Reshaping a nanobody against a DeoR-type helix-turn-helix protein

The target is a protein containing a DeoR-type helix-turn-helix domain, and the sequence used here may be only part of it.

Target sequence: MNRIDRLFGILTFLQSRKYVSAEKIAEKFKISVRTVYRDLKALSESGIPLSFEPNKGYFVVQGYFLPPISLSTEEANALLLTESLVYGFTDKSIQKHYSNALNKIKSILPTQQKEKAEFLTNNIKYQVPERLTQDYEHLSILQQTIAAKTIIAFSYRNNKEEHSRRQAEPIGLIFYAFGWHLIAWCHTRNEYRDFNVSRMSKIEDTHQAFKKTDHIEVGEYMPQIPVNY

Starting nanobody sequence: QVQLQESGGGLVQAGGSLRLSCTTSGFTLDDLAASWFRQAPGEEREFVGAIVAILDLTYYADSVKGRFTISRDNAKNTFYLQMNSLKTEDTAVYYCAAGPDPSADTLRYDYWGQGTQVTVSS

The two are predicted to dock like this:
Amino acid sequence: MNRIDRLFGILTFLQSRKYVSAEKIAEKFKISVRTVYRDLKALSESGIPLSFEPNKGYFVVQGYFLPPISLSTEEANALLLTESLVYGFTDKSIQKHYSNALNKIKSILPTQQKEKAEFLTNNIKYQVPERLTQDYEHLSILQQTIAAKTIIAFSYRNNKEEHSRRQAEPIGLIFYAFGWHLIAWCHTRNEYRDFNVSRMSKIEDTHQAFKKTDHIEVGEYMPQIPVNY
Amino acid sequence: QVQLQESGGGLVQAGGSLRLSCTTSGFTLDDLAASWFRQAPGEEREFVGAIVAILDLTYYADSVKGRFTISRDNAKNTFYLQMNSLKTEDTAVYYCAAGPDPSADTLRYDYWGQGTQVTVSS
């Protein structure tokens, strides 16, 4: 990696987190702390306003716009390959957002790399049986409410075709048995429930904070899931 | 071999001023973060302030902010602690330290000086 690519990489890293220590920069870019300080000086001399907070690290002072990122061919190819998985295993809400993000990334590639990306796009395809398709638009709002820690309200159709209106505190999404499942603390039952996302409808973010303050991590729920492989 | 050596300690009356020096060898001031700490008898080492010389950035503990100033002279490979408006509570052994990141945690510093005594009399 040449120095210019490393300087932009360091700048991107500084802006992806609130604080970054010199030791973490050295570890990520596999350089010495001495080299980190030379690179930080170069960024500062280029007009990037740097500061630090003791015990926390370095940061870019508010108001700087990130220049375009640089991707390696391998990084771009990895994103292109995962597009087929997105269309195969996610819903329409994620497919739309992923397509938009991927198009933005393609637009910043050098011309020769764009041509290779277009070739790969035409030669990497997905095929998923229709019965396994995620024919809904729920995953994006579920991600949003999990991250925001807000209560959701939704209609749910259980295995017996009985429908009900639920309020729940969503803690995570799990993909298994070719379907998405929401793990949430259900206010009706006062317990964690596994909701099949394909059976959810009329999902609303109430914008009300979680009431339960000691949620498990979704990984702690996973051993309870009946998985047949 | 990295070494740090403090100098400039001594006896001074309350309200007076004193300047401590930390001369470094085996590294340049631009390669690391540097800090001043102090230790009163029977107490733990207390953070005084830090400098990141290559970026010209400084930070001070609340107890000394506005009274103490850290500066550097790269040609002499030395950084300074200018102490003004000294109080009897500032009496301590003052240490300089160097490490990869500025921190108030003494465990984050790889290199330490031997210390210099500052005594502020009433």

The site on the target spans helices bearing Glu23, Arg34, Tyr37 and Lys41, strands bearing Ser51, Phe52 and Tyr58, and a loop with Pro54 and Asn55. The nanobody meets it mainly through its binding loops, CDR1, CDR2 and CDR3. Numbering is sequential along each chain and follows no antibody scheme. All structures and binding changes here are computed, not measured in the lab.

The binder's Asp31, in CDR1, rests against the target's Arg34 and forms salt bridges with it and Arg38. Is binding better or worse with glutamate in place of Asp31? Neither: it is predicted to be about the same, so the starting design stays. The longer acid keeps these contacts, which suggests that charge matters more here than reach.

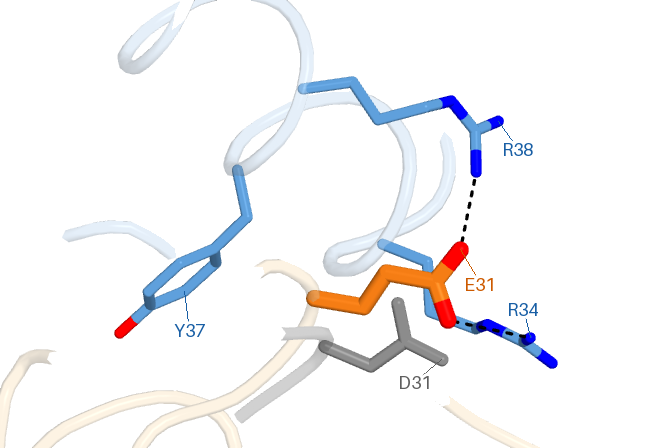
Glutamate (orange) in place of Asp31 (gray), with target residues Arg34, Tyr37 and Arg38 (blue). Dashes in these pictures mark polar contacts in a single prediction; some don't hold up in repeat predictions, and the text doesn't count them.

In CDR2, Tyr59 lies against the target's Phe52 and Pro54. Does valine in place of Tyr59 make the binder stick better? No, predicted binding is worse. Valine touches the same residues, but its short, branched side chain probably covers them less fully.

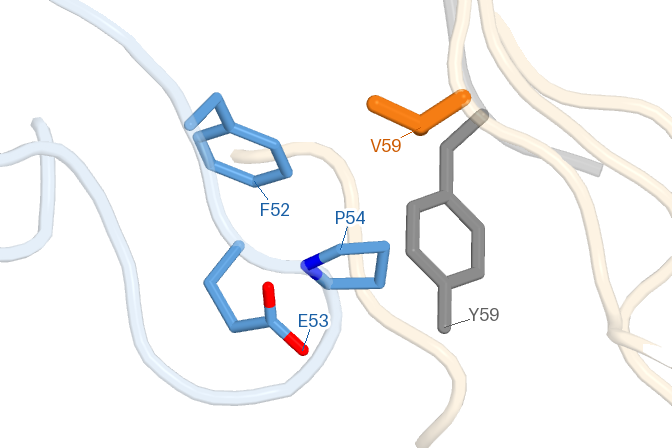
Valine in place of Tyr59, with target residues Phe52, Glu53 and Pro54.

Suppose we put glutamine in place of Asp30, a CDR1 residue that only grazes the target's Tyr37. Would that be an upgrade? No, it is a predicted downgrade. Glutamine hydrogen-bonds to the target's Lys41, but CDR3 loses hydrogen bonds to the target backbone at Glu23 and Asn55. Removing a negative charge beside a basic helix may also cost something.

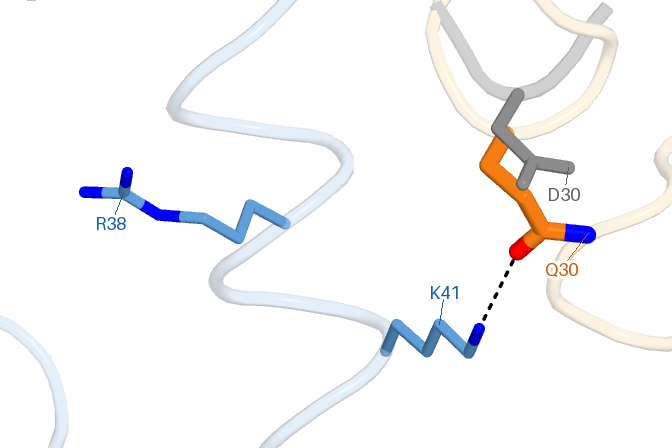
Glutamine in place of Asp30, with target residues Arg38 and Lys41.

Ala104, in CDR3, hydrogen-bonds through its backbone to the target's Asn55. Does a variant with serine in place of Ala104 bind better or worse? Better, by prediction, and it becomes the best design so far. Serine keeps the backbone bond and adds a side-chain bond to Asn55, so its small hydroxyl plausibly helps secure the loop.

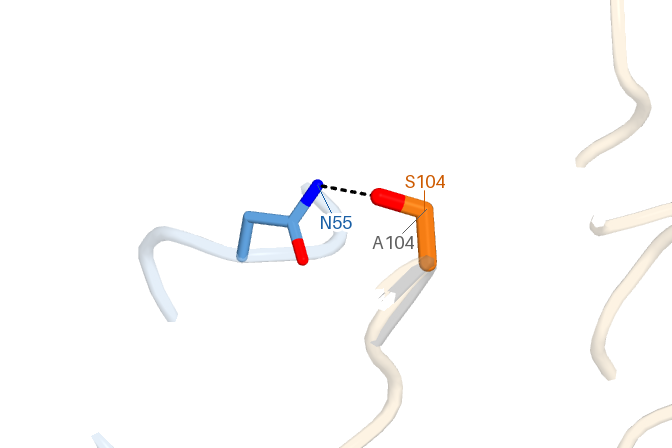
Serine in place of Ala104, with target residue Asn55.

The binder's Ala33, in CDR1, brushes the target's Tyr37. In CDR3, Asp101 touches the target's Ser21 and Ala22 and hydrogen-bonds to the backbone of Ala22 and Glu23, while Ser104 holds the target's Asn55. Do tyrosine in place of Ala33, glycine in place of Asp101 and alanine in place of Ser104 together improve binding? No, predicted binding is far worse, and the binder cannot be placed reliably on the target. The helpful serine is gone, but the blame cannot be divided among the mutations.

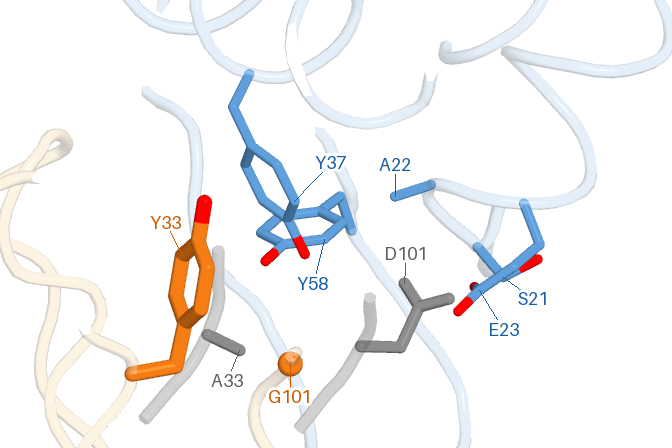
Glycine in place of Asp101 and tyrosine in place of Ala33, with target residues Ser21, Ala22, Glu23, Tyr37 and Tyr58.

Pro100, in CDR3, sits against the target's Glu23 and Val33, and its backbone hydrogen-bonds to Tyr37. Would arginine in place of Pro100 be an upgrade? No, it is a large predicted downgrade. Arginine forms a salt bridge with Glu23 but loses Val33, and the binder's Asp101 no longer packs against the target's Ser21 and Ala22. Proline's compact, rigid shape seems worth more than the new charge pair.

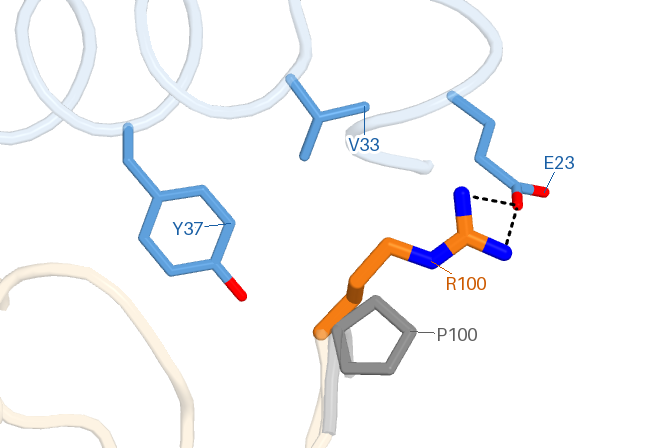
Arginine in place of Pro100, with the old binder laid onto the new pose and target residues Glu23, Val33 and Tyr37.

Return to the binder's Tyr59, lying against the target's Phe52 and Pro54. Is binding better or worse with lysine in place of Tyr59? Predicted binding improves, and this is now the best design so far. Lysine keeps both contacts and adds a hydrogen bond to the backbone of Phe52. Its long chain probably supplies packing while its amine reaches a partner that valine cannot.

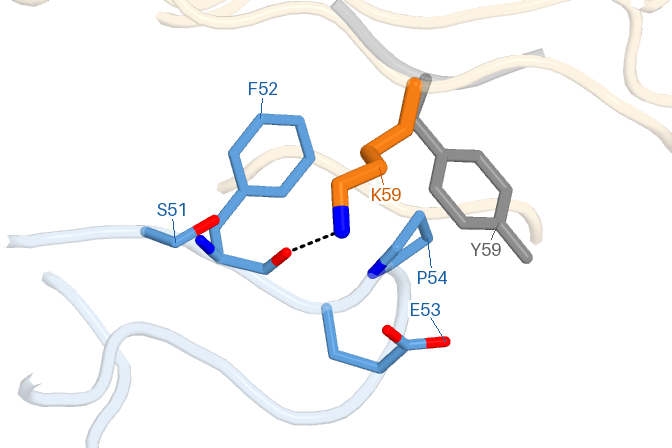
Lysine in place of Tyr59, with target residues Ser51, Phe52, Glu53 and Pro54.

Leu32, in CDR1, makes only glancing contact with the target's Tyr37. Does methionine in place of Leu32 make the binder stick better? No, computed binding stays roughly where it was, and leucine remains. Methionine hardly reaches Tyr37 either, so the swap probably has little to act on.

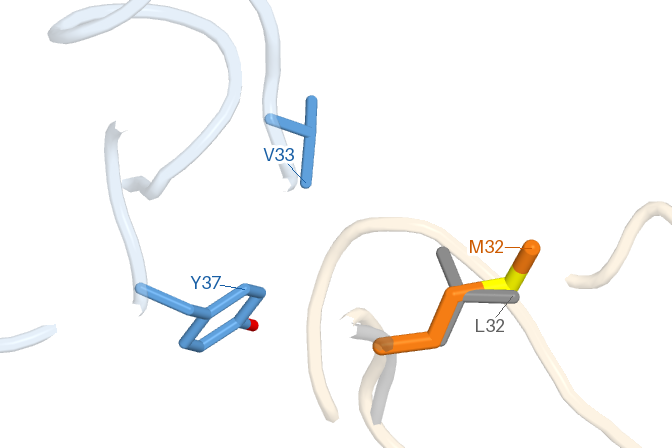
Methionine in place of Leu32, with target residues Val33 and Tyr37.

The binder's Lys59 touches the target's Phe52 and Pro54 and bonds to the Phe52 backbone. Would proline in place of Lys59 be an upgrade? No, the prediction is a steep downgrade. Only the Pro54 contact survives. Proline cannot donate the hydrogen bond, and it may also distort the binder's backbone.

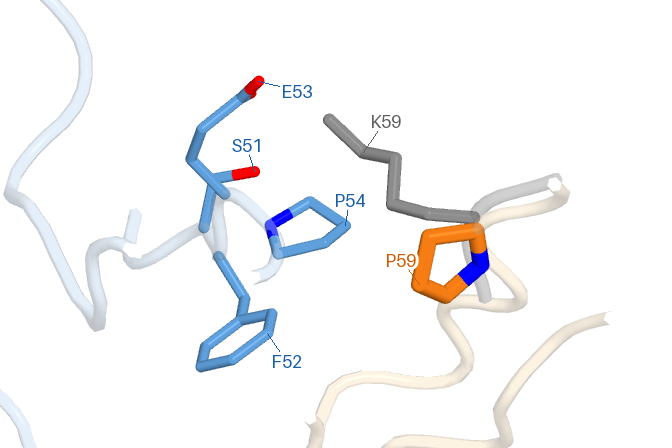
Proline in place of Lys59, with target residues Ser51, Phe52, Glu53 and Pro54.

Val52, in CDR2, nestles among the target's Tyr37, Phe52 and Tyr58. Does a variant with lysine in place of Val52 bind better or worse? Far worse; predicted binding drops sharply. Lysine still meets Tyr37 and Phe52 but loses Tyr58, and burying a charge in this aromatic patch is likely costly.

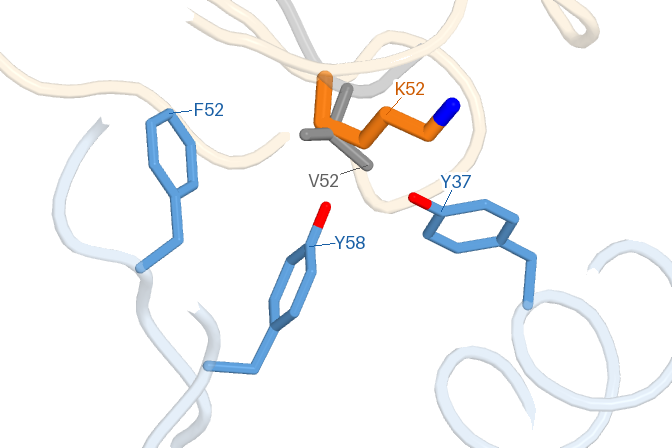
Lysine in place of Val52, with target residues Tyr37, Phe52 and Tyr58.

Among those same target rings, does isoleucine in place of Val52 tighten the hold? No, modelled binding is about level, and valine stays. Isoleucine keeps all the aromatic contacts, suggesting that the patch tolerates a slightly larger hydrophobic side chain without rewarding it.

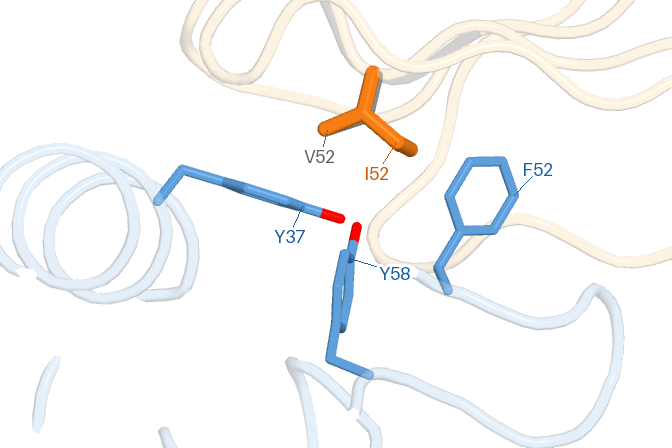
Isoleucine in place of Val52, with target residues Tyr37, Phe52 and Tyr58.

Arg108, in CDR3, pairs with the target's Glu23 in the starting design but has no lasting contact in the best design so far. Would lysine in place of Arg108 be an upgrade? No, the prediction is more of a wash, and arginine stays. Lysine finds no consistent partner either, which probably explains the indifference.

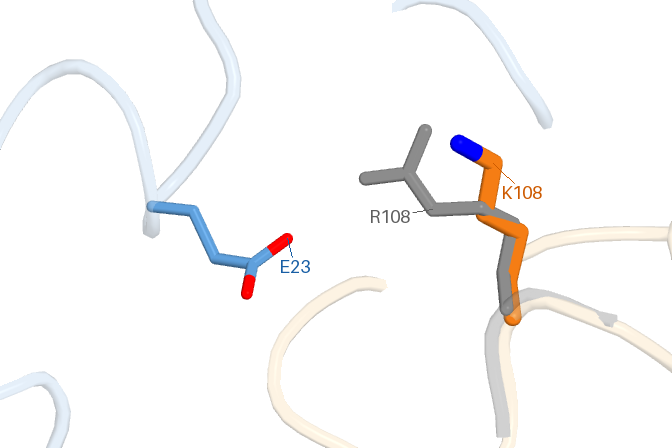
Lysine in place of Arg108, with target residue Glu23.

The backbone of Asp105, in CDR3, hydrogen-bonds to the target's Asn55. Is binding better or worse with threonine in place of Asp105? It is predicted to be far worse. Threonine merely skims the target's Asn55 and Lys56, and the binder's Pro100 loses its packing against the target's Glu23 and Val33. Aspartate may therefore help maintain the shape of the whole loop.

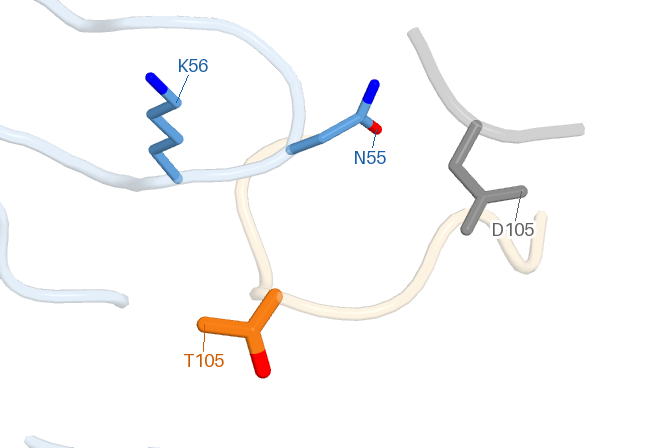
Threonine in place of Asp105, with the old binder laid onto the new pose and target residues Asn55 and Lys56.

Leu57, in CDR2, leans on the target's Ser51 and Phe52. In CDR3, Pro100 covers the target's Glu23 and Val33, and Asp101 grips the target backbone at Ala22 and Glu23. Do isoleucine in place of Leu57, asparagine in place of Pro100 and serine in place of Asp101 make the binder stick better? No, together they weaken predicted binding. Isoleucine keeps leucine's contacts, asparagine retains only the backbone bond to the target's Tyr37, and serine has just a hydrogen bond to Glu23. The CDR3 losses are a plausible cause, though no mutation is isolated.

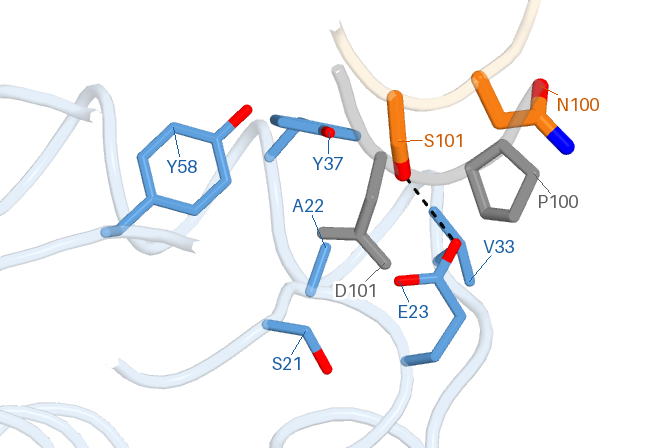
Serine in place of Asp101 and asparagine in place of Pro100, with target residues Ser21, Ala22, Glu23, Val33, Tyr37 and Tyr58.

Pro102, in CDR3, touches the target's Phe52 and Tyr58 and shares a backbone hydrogen bond with Asn55. Suppose we put valine in place of Pro102: is that an upgrade? No, it is a computed downgrade. Valine keeps the bond and Phe52 but trades Tyr58 for the target's Pro54. The proline ring probably fits the aromatic patch better and stiffens the loop.

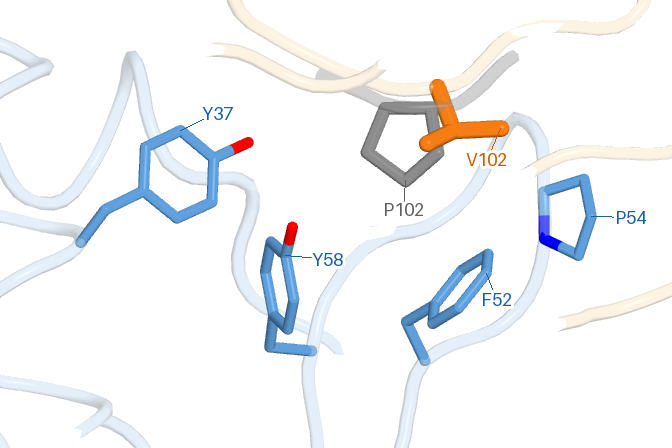
Valine in place of Pro102, with target residues Tyr37, Phe52, Pro54 and Tyr58.

On the binder, Asp31 pairs with the target's Arg34 and Arg38, Leu57 rests on the target's Ser51 and Phe52, and Arg108 lacks a regular partner. Is binding better or worse with glutamate in place of Asp31, aspartate in place of Leu57 and lysine in place of Arg108? Predicted binding improves, and all three are kept. Glu31 holds Arg34 but not Arg38, Asp57 hydrogen-bonds to Ser51 while still touching Phe52, and Lys108 stays unengaged. The binder's Asp30 also gains a salt bridge with the target's Lys41. Asp57 is a tempting explanation, since the other mutations changed little individually, but it is never tested alone, so the credit belongs to the combination.

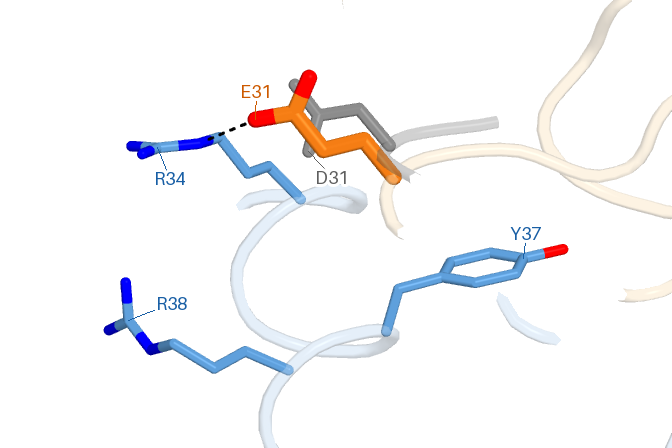
Glutamate in place of Asp31, with target residues Arg34, Tyr37 and Arg38.

That variant is the best overall. It carries Glu31, Asp57, Lys59, Ser104 and Lys108, and it is predicted to bind far better than the starting design, with a confidently modelled interface.

Final sequence: QVQLQESGGGLVQAGGSLRLSCTTSGFTLDELAASWFRQAPGEEREFVGAIVAILDDTKYADSVKGRFTISRDNAKNTFYLQMNSLKTEDTAVYYCAAGPDPSSDTLKYDYWGQGTQVTVSS

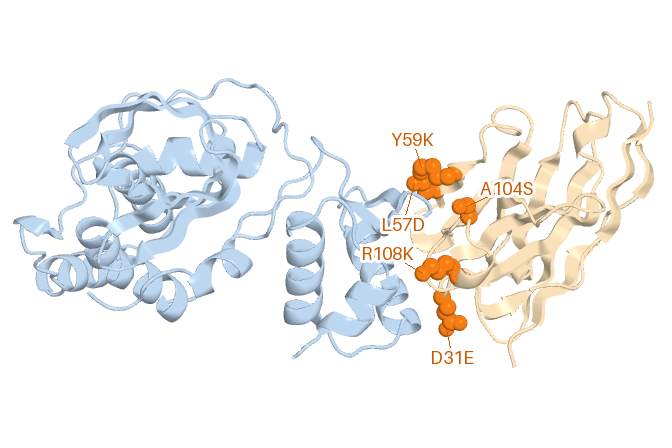
The whole final complex, with the target pale blue, the binder pale orange and the side chains that differ from the start as orange spheres.

What does this target want from a binder? The predictions favor a hydrophobic center against its Tyr37, Phe52 and Tyr58: valine or isoleucine at binder position 52, alongside the binder's Pro102 and its unvaried Ile54 and Leu55. Around that center, they favor acids at binder positions 30 and 31 facing the target's basic helix, lysine at 59 reaching the target's strand backbone, and serine at 104 bonding to the target's Asn55. Aspartate suits binder position 57, at least in combination, while positions 32 and 108 seem indifferent to conservative swaps.

The predictions argue against a positive charge at binder position 52, valine or proline at 59, and disturbing CDR3 at Pro100, Pro102 or Asp105. The binder's Asp101 also looks worth keeping, although it changes only alongside other residues. A new salt bridge or hydrogen bond is no assurance of better predicted binding when existing contacts are lost with it.